# Side-chain recognition between a minibinder and RsfS

The target is the bacterial ribosomal silencing factor RsfS.

Target sequence: MKDPLLVCESALEDMKAQDVKVISLKDRGTYTDNLIVATGTSSTHVQSIADRIVEYLTKSGHIVDSIEGTPNNQWVIVDAGDVVVHVFQEEQRKLYNIEKLYVHDFDFDDDEKDAQGNLNAS

Starting binder sequence: DELILKFIIRVLERLEKIAPKNRKYQKYIIKQLSPFYVQHVDDPDEEIEKIFKKIIKAADEAKDEKEYKKEYKKLLKALIKKLKKELKKAQQ

Predicted starting complex, target first:
Amino acid sequence: MKDPLLVCESALEDMKAQDVKVISLKDRGTYTDNLIVATGTSSTHVQSIADRIVEYLTKSGHIVDSIEGTPNNQWVIVDAGDVVVHVFQEEQRKLYNIEKLYVHDFDFDDDEKDAQGNLNAS
Amino acid sequence: DELILKFIIRVLERLEKIAPKNRKYQKYIIKQLSPFYVQHVDDPDEEIEKIFKKIIKAADEAKDEKEYKKEYKKLLKALIKKLKKELKKAQQ
């Protein structure tokens, strides 16, 4: 089964999504989300990107748990469990700035108790 | 408000069920979500804001990890429950 992250990236590339950023949400084997943030140039473009992501995931045997934000298409969330894709129009991407919520989740060396059991050194 | 609340609830539910159980990571996410909620929800519930603050306070002030985890679990569950009630109102 093809990596769901690679499947989503392929759909985003094919639909010419802009400013694609991948953020890995690490938890040493127990929380392995990948977050993708991308920009569509219009409501129609955002919808088309989201539709292609769902199509490619489904054809690759992945389950899409939910799709939120349609038909408004200012911010669409495609949740496929291990990967979650956020497709924004540019104004909404800047407004919500969800990327900042996750900036520091890669380095929690100060909490050695959880690193011993839950985070396992990379 | 519906999409905002769904996003926050999803983050919190993953934080409750599958994310790392360490104090620093949990505090960081909560500290980012609190102002996000206030900024983007049209009529923020003061009780929800208080729960966000209580979680941050517990992370700062708990004397040991056991006390923190007990308080955190209770407060996070209450936070999710109140946000889900707010979501149902937004869907009406």

All structures and mutation effects here are inferred from computed predictions of the interface, not measured.

(1) The first candidate combines R10L in helix 1 with I18L in the following loop, and predicted affinity is essentially unchanged. Binder Arg10 lies against target Asp79 and Val84 and forms a salt bridge with the aspartate. Leucine keeps both contacts without the charge pairing, while binder Leu18 reaches target Leu25 in a shifted pose. Either the salt bridge is dispensable or the new contacts offset its loss. The starting design remains the baseline.

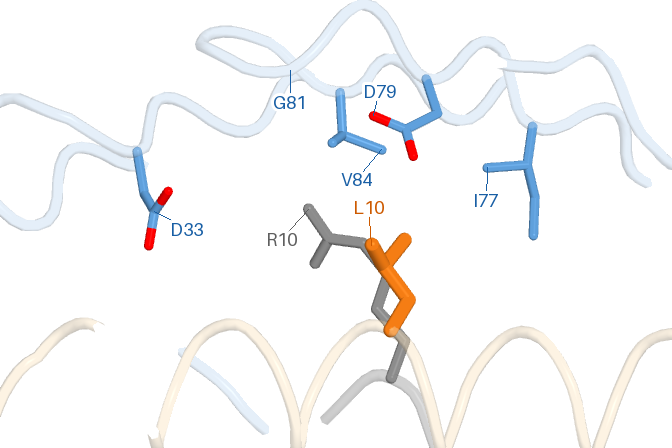
Binder mutation R10L, with the old side chain in gray, the new one in orange, and target residues including Asp79 and Val84 in blue. Here and below, any dashes link polar atoms that lie close in one sampled model; only those that persist from model to model count as bonds in the text.

(2) L3A in helix 1, paired with R23I in helix 2, is predicted to weaken binding greatly. Binder Leu3 nestles against target Glu68, Gly69, Trp75 and Ile77, whereas alanine holds none of them, and the pose moves. Binder position 23 has no lasting contact in either form, so the lost nonpolar bulk at position 3 is the likelier cause.

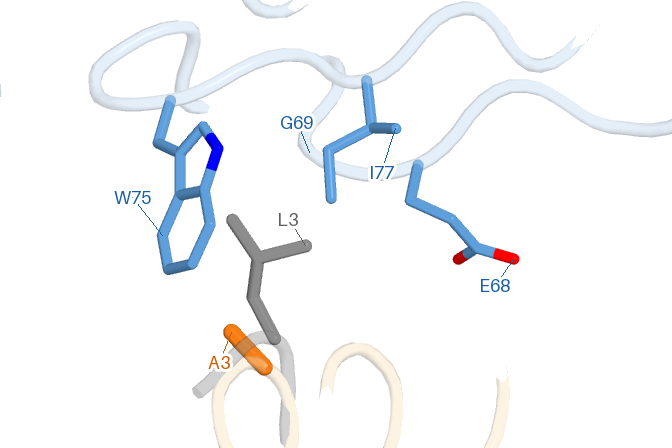
Binder mutation L3A beside target Glu68, Gly69, Trp75 and Ile77.

(3) With A19P in the loop and S34L in helix 2, the candidate is expected to bind about as well as the baseline. Binder Ala19 only grazes target Asp27, proline finds no stable partner, and binder position 34 stays out of contact. The pose shifts, but neither mutation is kept.

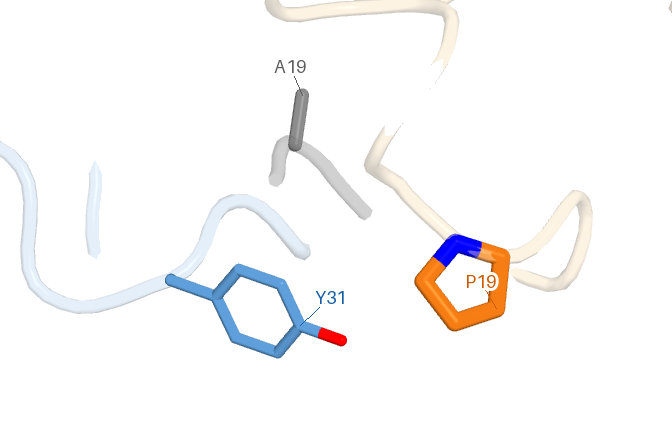
Binder mutation A19P near target Tyr31, with the old binder superimposed on the new pose.

(4) A candidate carrying R10W in helix 1 and Q32W in helix 2 underperforms in silico. Binder Trp10 gives up target Asp79 and rests on Leu35 and Val84. Binder Trp32 keeps the glutamine's contact with target Leu101 and adds Ile98 and Lys100. The two bulky rings may push the binder into a less favorable pose despite the added contacts, though their effects cannot be separated.

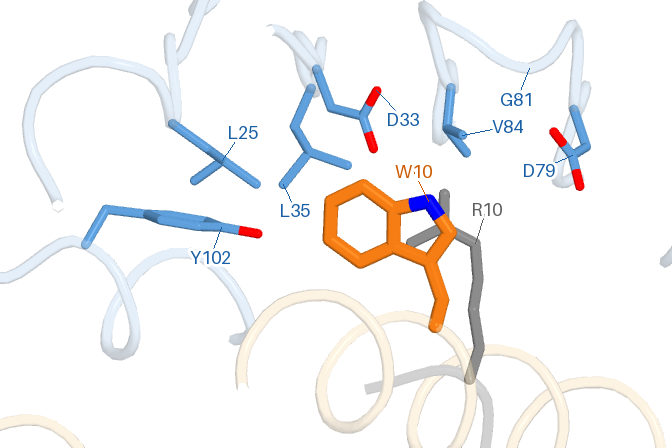
Binder mutation R10W among target residues including Leu35, Asp79 and Val84.

(5) The loop mutation N22G and the helix 4 mutation K69L leave predicted binding much as it is. Glycine removes a glancing contact between binder Asn22 and target Asp111, and binder position 69 has no regular target partner before or after. Binder Leu33 settles against target Leu101 as the pose adjusts, without evident benefit. The baseline stands.

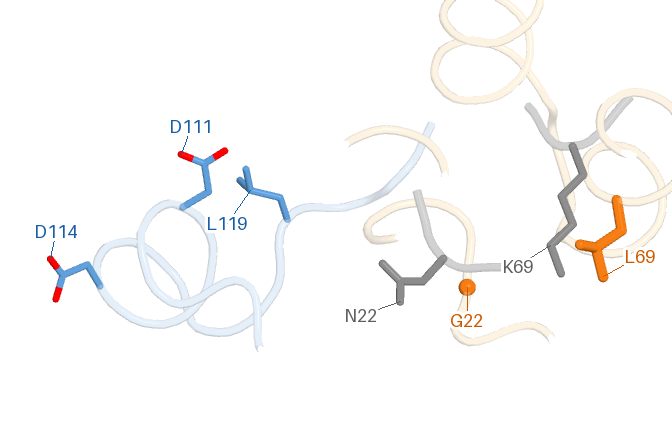
Binder mutations N22G and K69L, shown with target Asp111, Asp114 and Leu119.

(6) N22D in the loop joins Y25F and I29L in helix 2, and the candidate roughly matches the baseline in silico. Binder Asp22 only skims the target, but Phe25 meets target Arg28, Tyr31 and Phe106, where the tyrosine has no persistent contact. Binder Leu29 adds target Tyr31 and Leu101 to the existing Tyr102 contact. In the shifted pose, however, binder Leu3 loses target Ile77, and binder Arg14 loses its salt bridge to target Asp33. Gains and losses plausibly cancel, and the candidate is set aside.

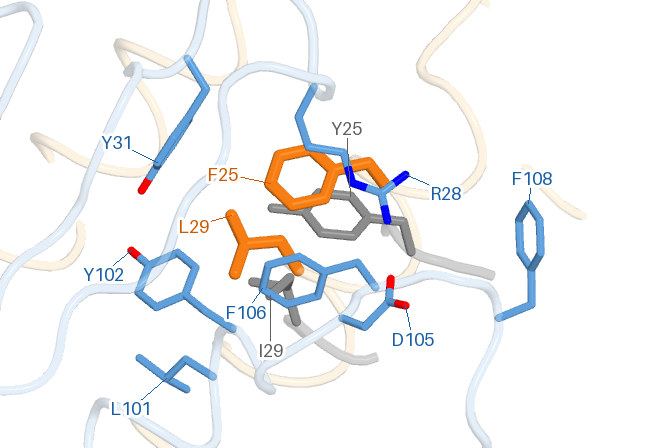
Binder mutations Y25F and I29L with target residues including Arg28, Tyr31, Leu101, Tyr102 and Phe106.

(7) Together, R14Y in helix 1 and L33D in helix 2 are expected to reduce affinity sharply. The candidate cannot be placed reliably on the target, so only the old contacts offer clues. Tyrosine cannot reproduce the salt bridge from binder Arg14 to target Asp33, and aspartate introduces a charge where binder Leu33 brushes the nonpolar target Leu101. Either could be responsible.

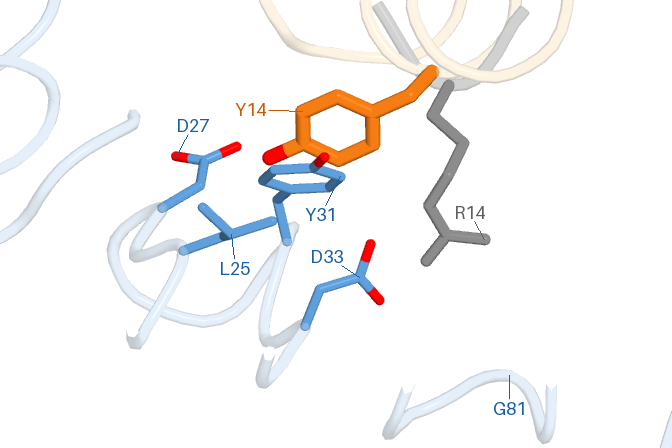
Binder mutation R14Y, superimposed on the baseline pose, near target residues including Tyr31 and Asp33.

(8) Three helix 1 mutations, L3M, R10H and R14K, are predicted to strengthen binding. Flexible binder Met3 preserves the leucine's contacts with target Glu68, Gly69, Trp75 and Ile77. Binder His10 stays against target Val84 and Asp79, replacing the salt bridge with a hydrogen bond, while binder Lys14 takes its charge pairing from target Asp33 to Asp79. As the pose shifts, binder Ile18 gains target Thr30, and binder Tyr28 loses a hydrogen bond to the backbone of target Lys100. Giving one carboxylate both a hydrogen-bond donor and a positive partner may explain the gain, although no mutation is tested alone. This candidate becomes the baseline.

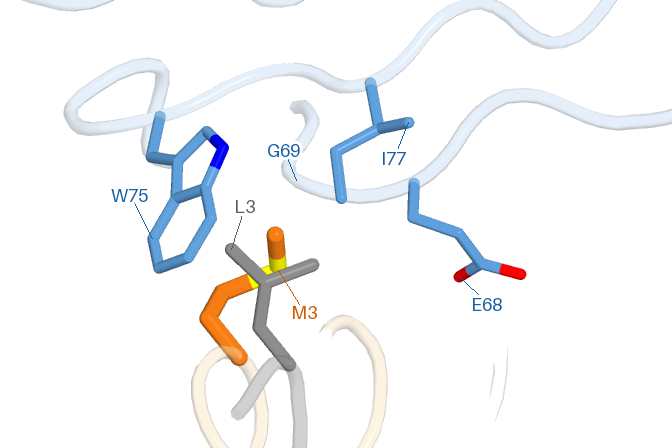
Binder mutation L3M beside target Glu68, Gly69, Trp75 and Ile77.

(9) The candidate with K21I in the loop and F36I in helix 2 is expected to be a much weaker binder. Binder Phe36 spans target Tyr96, Ile98 and Leu101, but the smaller isoleucine reaches only Leu101. Binder position 21 also loses its contact with target Gly29. Uncovering part of the hydrophobic patch is a plausible cost, and new contacts from binder Tyr28 and Leu33 do not make up the deficit.

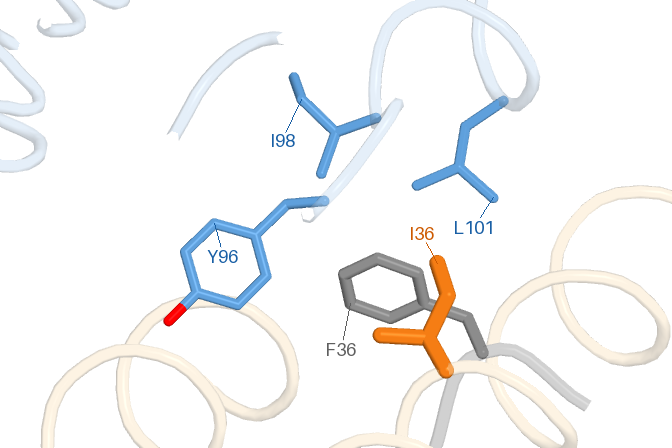
Binder mutation F36I facing target Tyr96, Ile98 and Leu101.

(10) I29L and K31E, both in helix 2, are expected to enhance affinity. Binder Ile29 touches target Tyr102, and leucine, which branches farther from the backbone, reaches target Tyr31 as well. Binder position 31 makes no sustained contact with either charge. The added packing is the more visible explanation, but I29L also appears in candidate 6 without a net gain, so context or the charge reversal may matter. Both mutations enter the baseline.

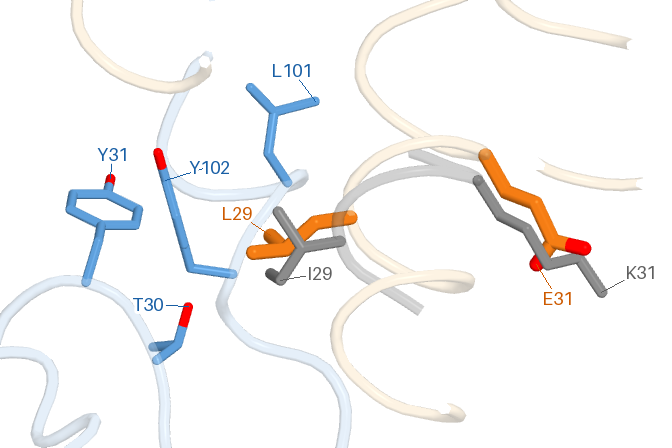
Binder mutations I29L and K31E, shown with target Thr30, Tyr31, Leu101 and Tyr102.

(11) Pairing I18E in the loop with H40F in helix 2 has little effect on predicted affinity. Glutamate gives up the contacts of binder Ile18 with target Thr30 and Tyr31. Binder Phe40 covers target Leu95 and Tyr96, where histidine meets only Tyr96, and binder Tyr28 gains a hydrogen bond to the backbone of target Val103. These changes may balance, and neither mutation is retained.

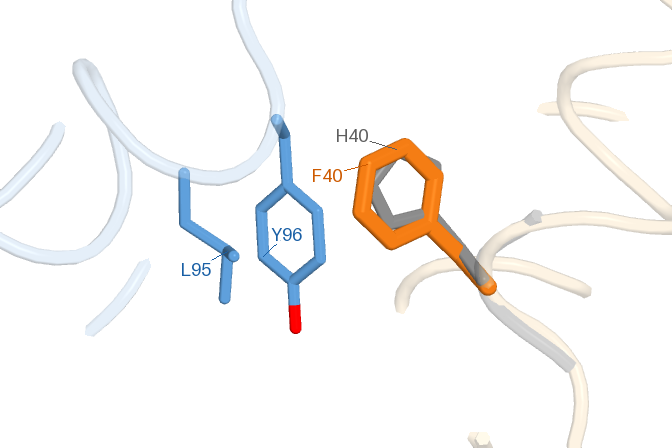
Binder mutation H40F beside target Leu95 and Tyr96.

(12) I18M in the loop and Y25I in helix 2 are predicted to diminish binding severely. In this baseline, binder Tyr25 hydrogen-bonds to target Arg28 and lies against Arg28, Thr30 and Phe106. Isoleucine keeps some packing and reaches target Asp109, but its side chain cannot form a hydrogen bond. Binder Met18 retains only target Tyr31, so both mutated positions lose target Thr30. Binder Leu15 also parts from target Tyr31, suggesting a general loosening around this target loop.

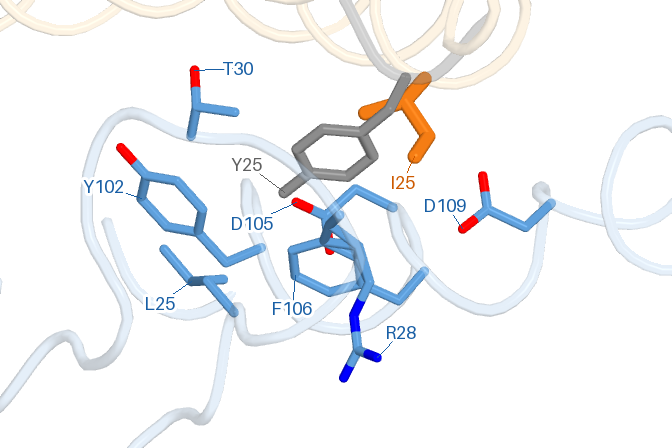
Binder mutation Y25I among target residues including Arg28, Thr30, Phe106 and Asp109.

(13) With H10Y in helix 1 and Q26M in helix 2, the candidate underperforms in silico by a wide margin. Binder Tyr10 still hydrogen-bonds to target Asp79 but trades Val84 for Tyr31. Methionine loses the hydrogen bond from binder Gln26 to the backbone of target Gly29, and binder Phe7, Lys14 and Leu15 each lose packing. As in candidate 4, a large ring may fit position 10 poorly, although the lost backbone bond could also contribute.

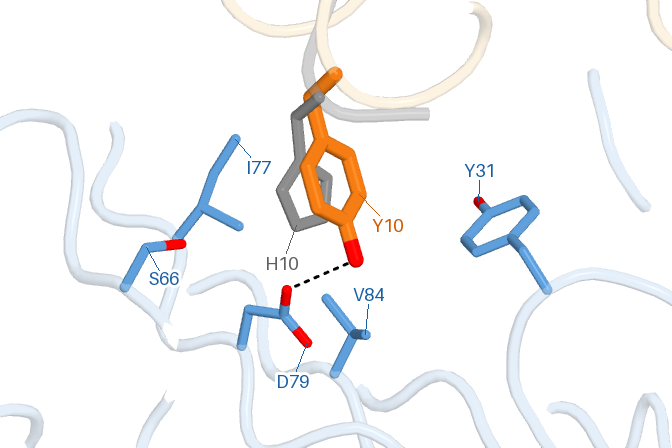
Binder mutation H10Y with target residues including Tyr31, Asp79 and Val84.

(14) I4P near the start of helix 1 and D43E in the loop after helix 2 are predicted to boost binding. Binder Ile4 touches target Trp75 and Tyr96, whereas proline keeps only Tyr96. Binder Phe36 now reaches target Trp75, and binder His40 reaches target Leu95. Proline is often tolerated in a helix's first turn, and its compact ring may let helix 2 settle closer. Binder position 43 stays clear of the target, though an indirect effect is possible. Both mutations pass into the baseline.

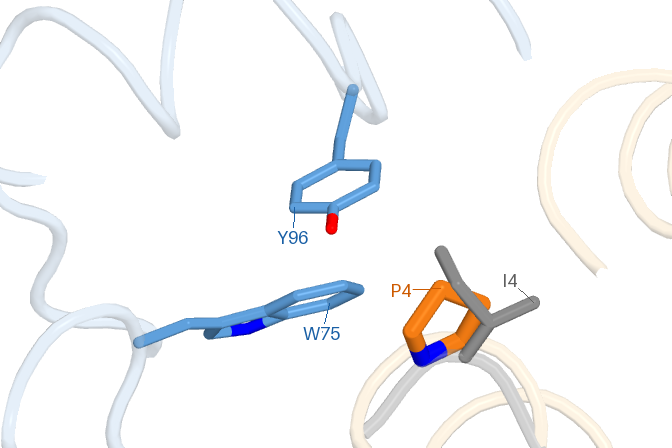
Binder mutation I4P beside target Trp75 and Tyr96.

(15) F7D in helix 1, with K24R and Y28N in helix 2, is expected to give a far weaker binder. No dependable pose emerges. In the baseline, binder Phe7 sits among target Trp75, Ile77, His86, Ile98 and Leu101, a largely nonpolar site where burying a carboxylate should be costly. That is the leading suspect, but the other mutations also alter interface residues: binder Lys24 rests on target Phe106, and binder Tyr28 hydrogen-bonds to the backbone of target Leu101 and Val103.

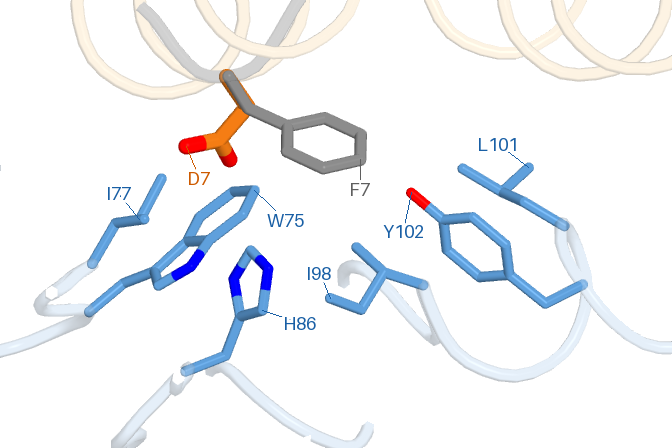
Binder mutation F7D, superimposed on the baseline pose, among target residues including Trp75, Ile77, His86, Ile98 and Leu101.

(16) K17E in helix 1 and H40F in helix 2 produce no appreciable change in predicted binding. Binder position 17 engages the target in neither form, and binder Phe40 covers the same target Leu95 and Tyr96 as histidine. A new salt bridge from binder Lys14 to target Asp65 brings no net advantage. Taken with candidate 11, this suggests that either ring serves at position 40. The baseline is unchanged.

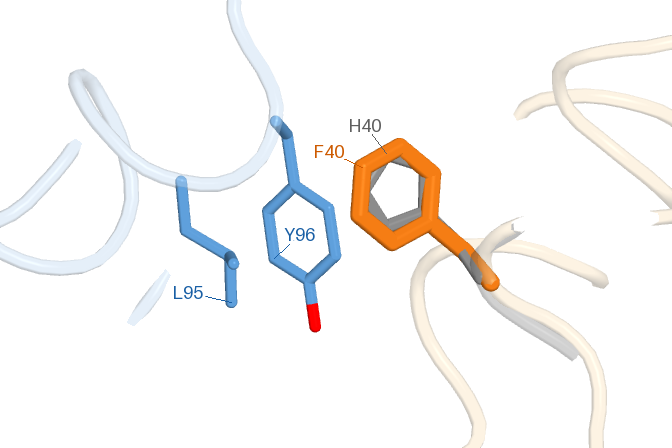
Binder mutation H40F, shown with target Leu95 and Tyr96.

The best design overall is candidate 14, which carries L3M, I4P, R10H, R14K, I29L, K31E and D43E. Its interface is modelled with confidence, and it is expected to be a much stronger binder than the starting design.

Final binder sequence: DEMPLKFIIHVLEKLEKIAPKNRKYQKYLIEQLSPFYVQHVDEPDEEIEKIFKKIIKAADEAKDEKEYKKEYKKLLKALIKKLKKELKKAQQ

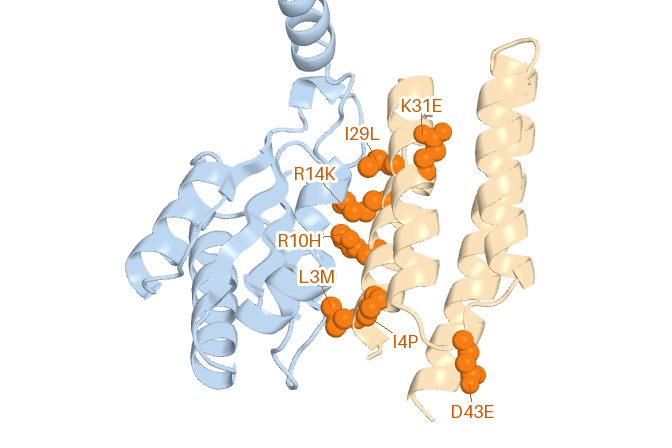
The whole final complex, with the target in pale blue, the binder in pale orange, and side chains that differ from the start as orange spheres.

The predictions favor a binder that covers the nonpolar surface formed by target Trp75, Ile77, Tyr96, Ile98 and Leu101. On the binder, this means phenylalanines at positions 7 and 36, a long nonpolar side chain at 3, compact proline at 4, and histidine or phenylalanine at 40. Target Asp79 appears well served by a modestly sized hydrogen-bond donor at binder position 10 and lysine at 14. Along the target's loops, the favored arrangement has binder Tyr25 bonding to target Arg28, binder Tyr28 bonding to the target backbone, and binder Leu29 touching target Tyr31 and Tyr102.

Because every candidate combines mutations, these preferences remain inferences. Within that limit, the predictions argue against shrinking binder positions 3 or 36, placing aspartate at 7 or 33, putting tryptophan or tyrosine at 10, or giving up the positive charge at 14 or the aromatic ring at 25.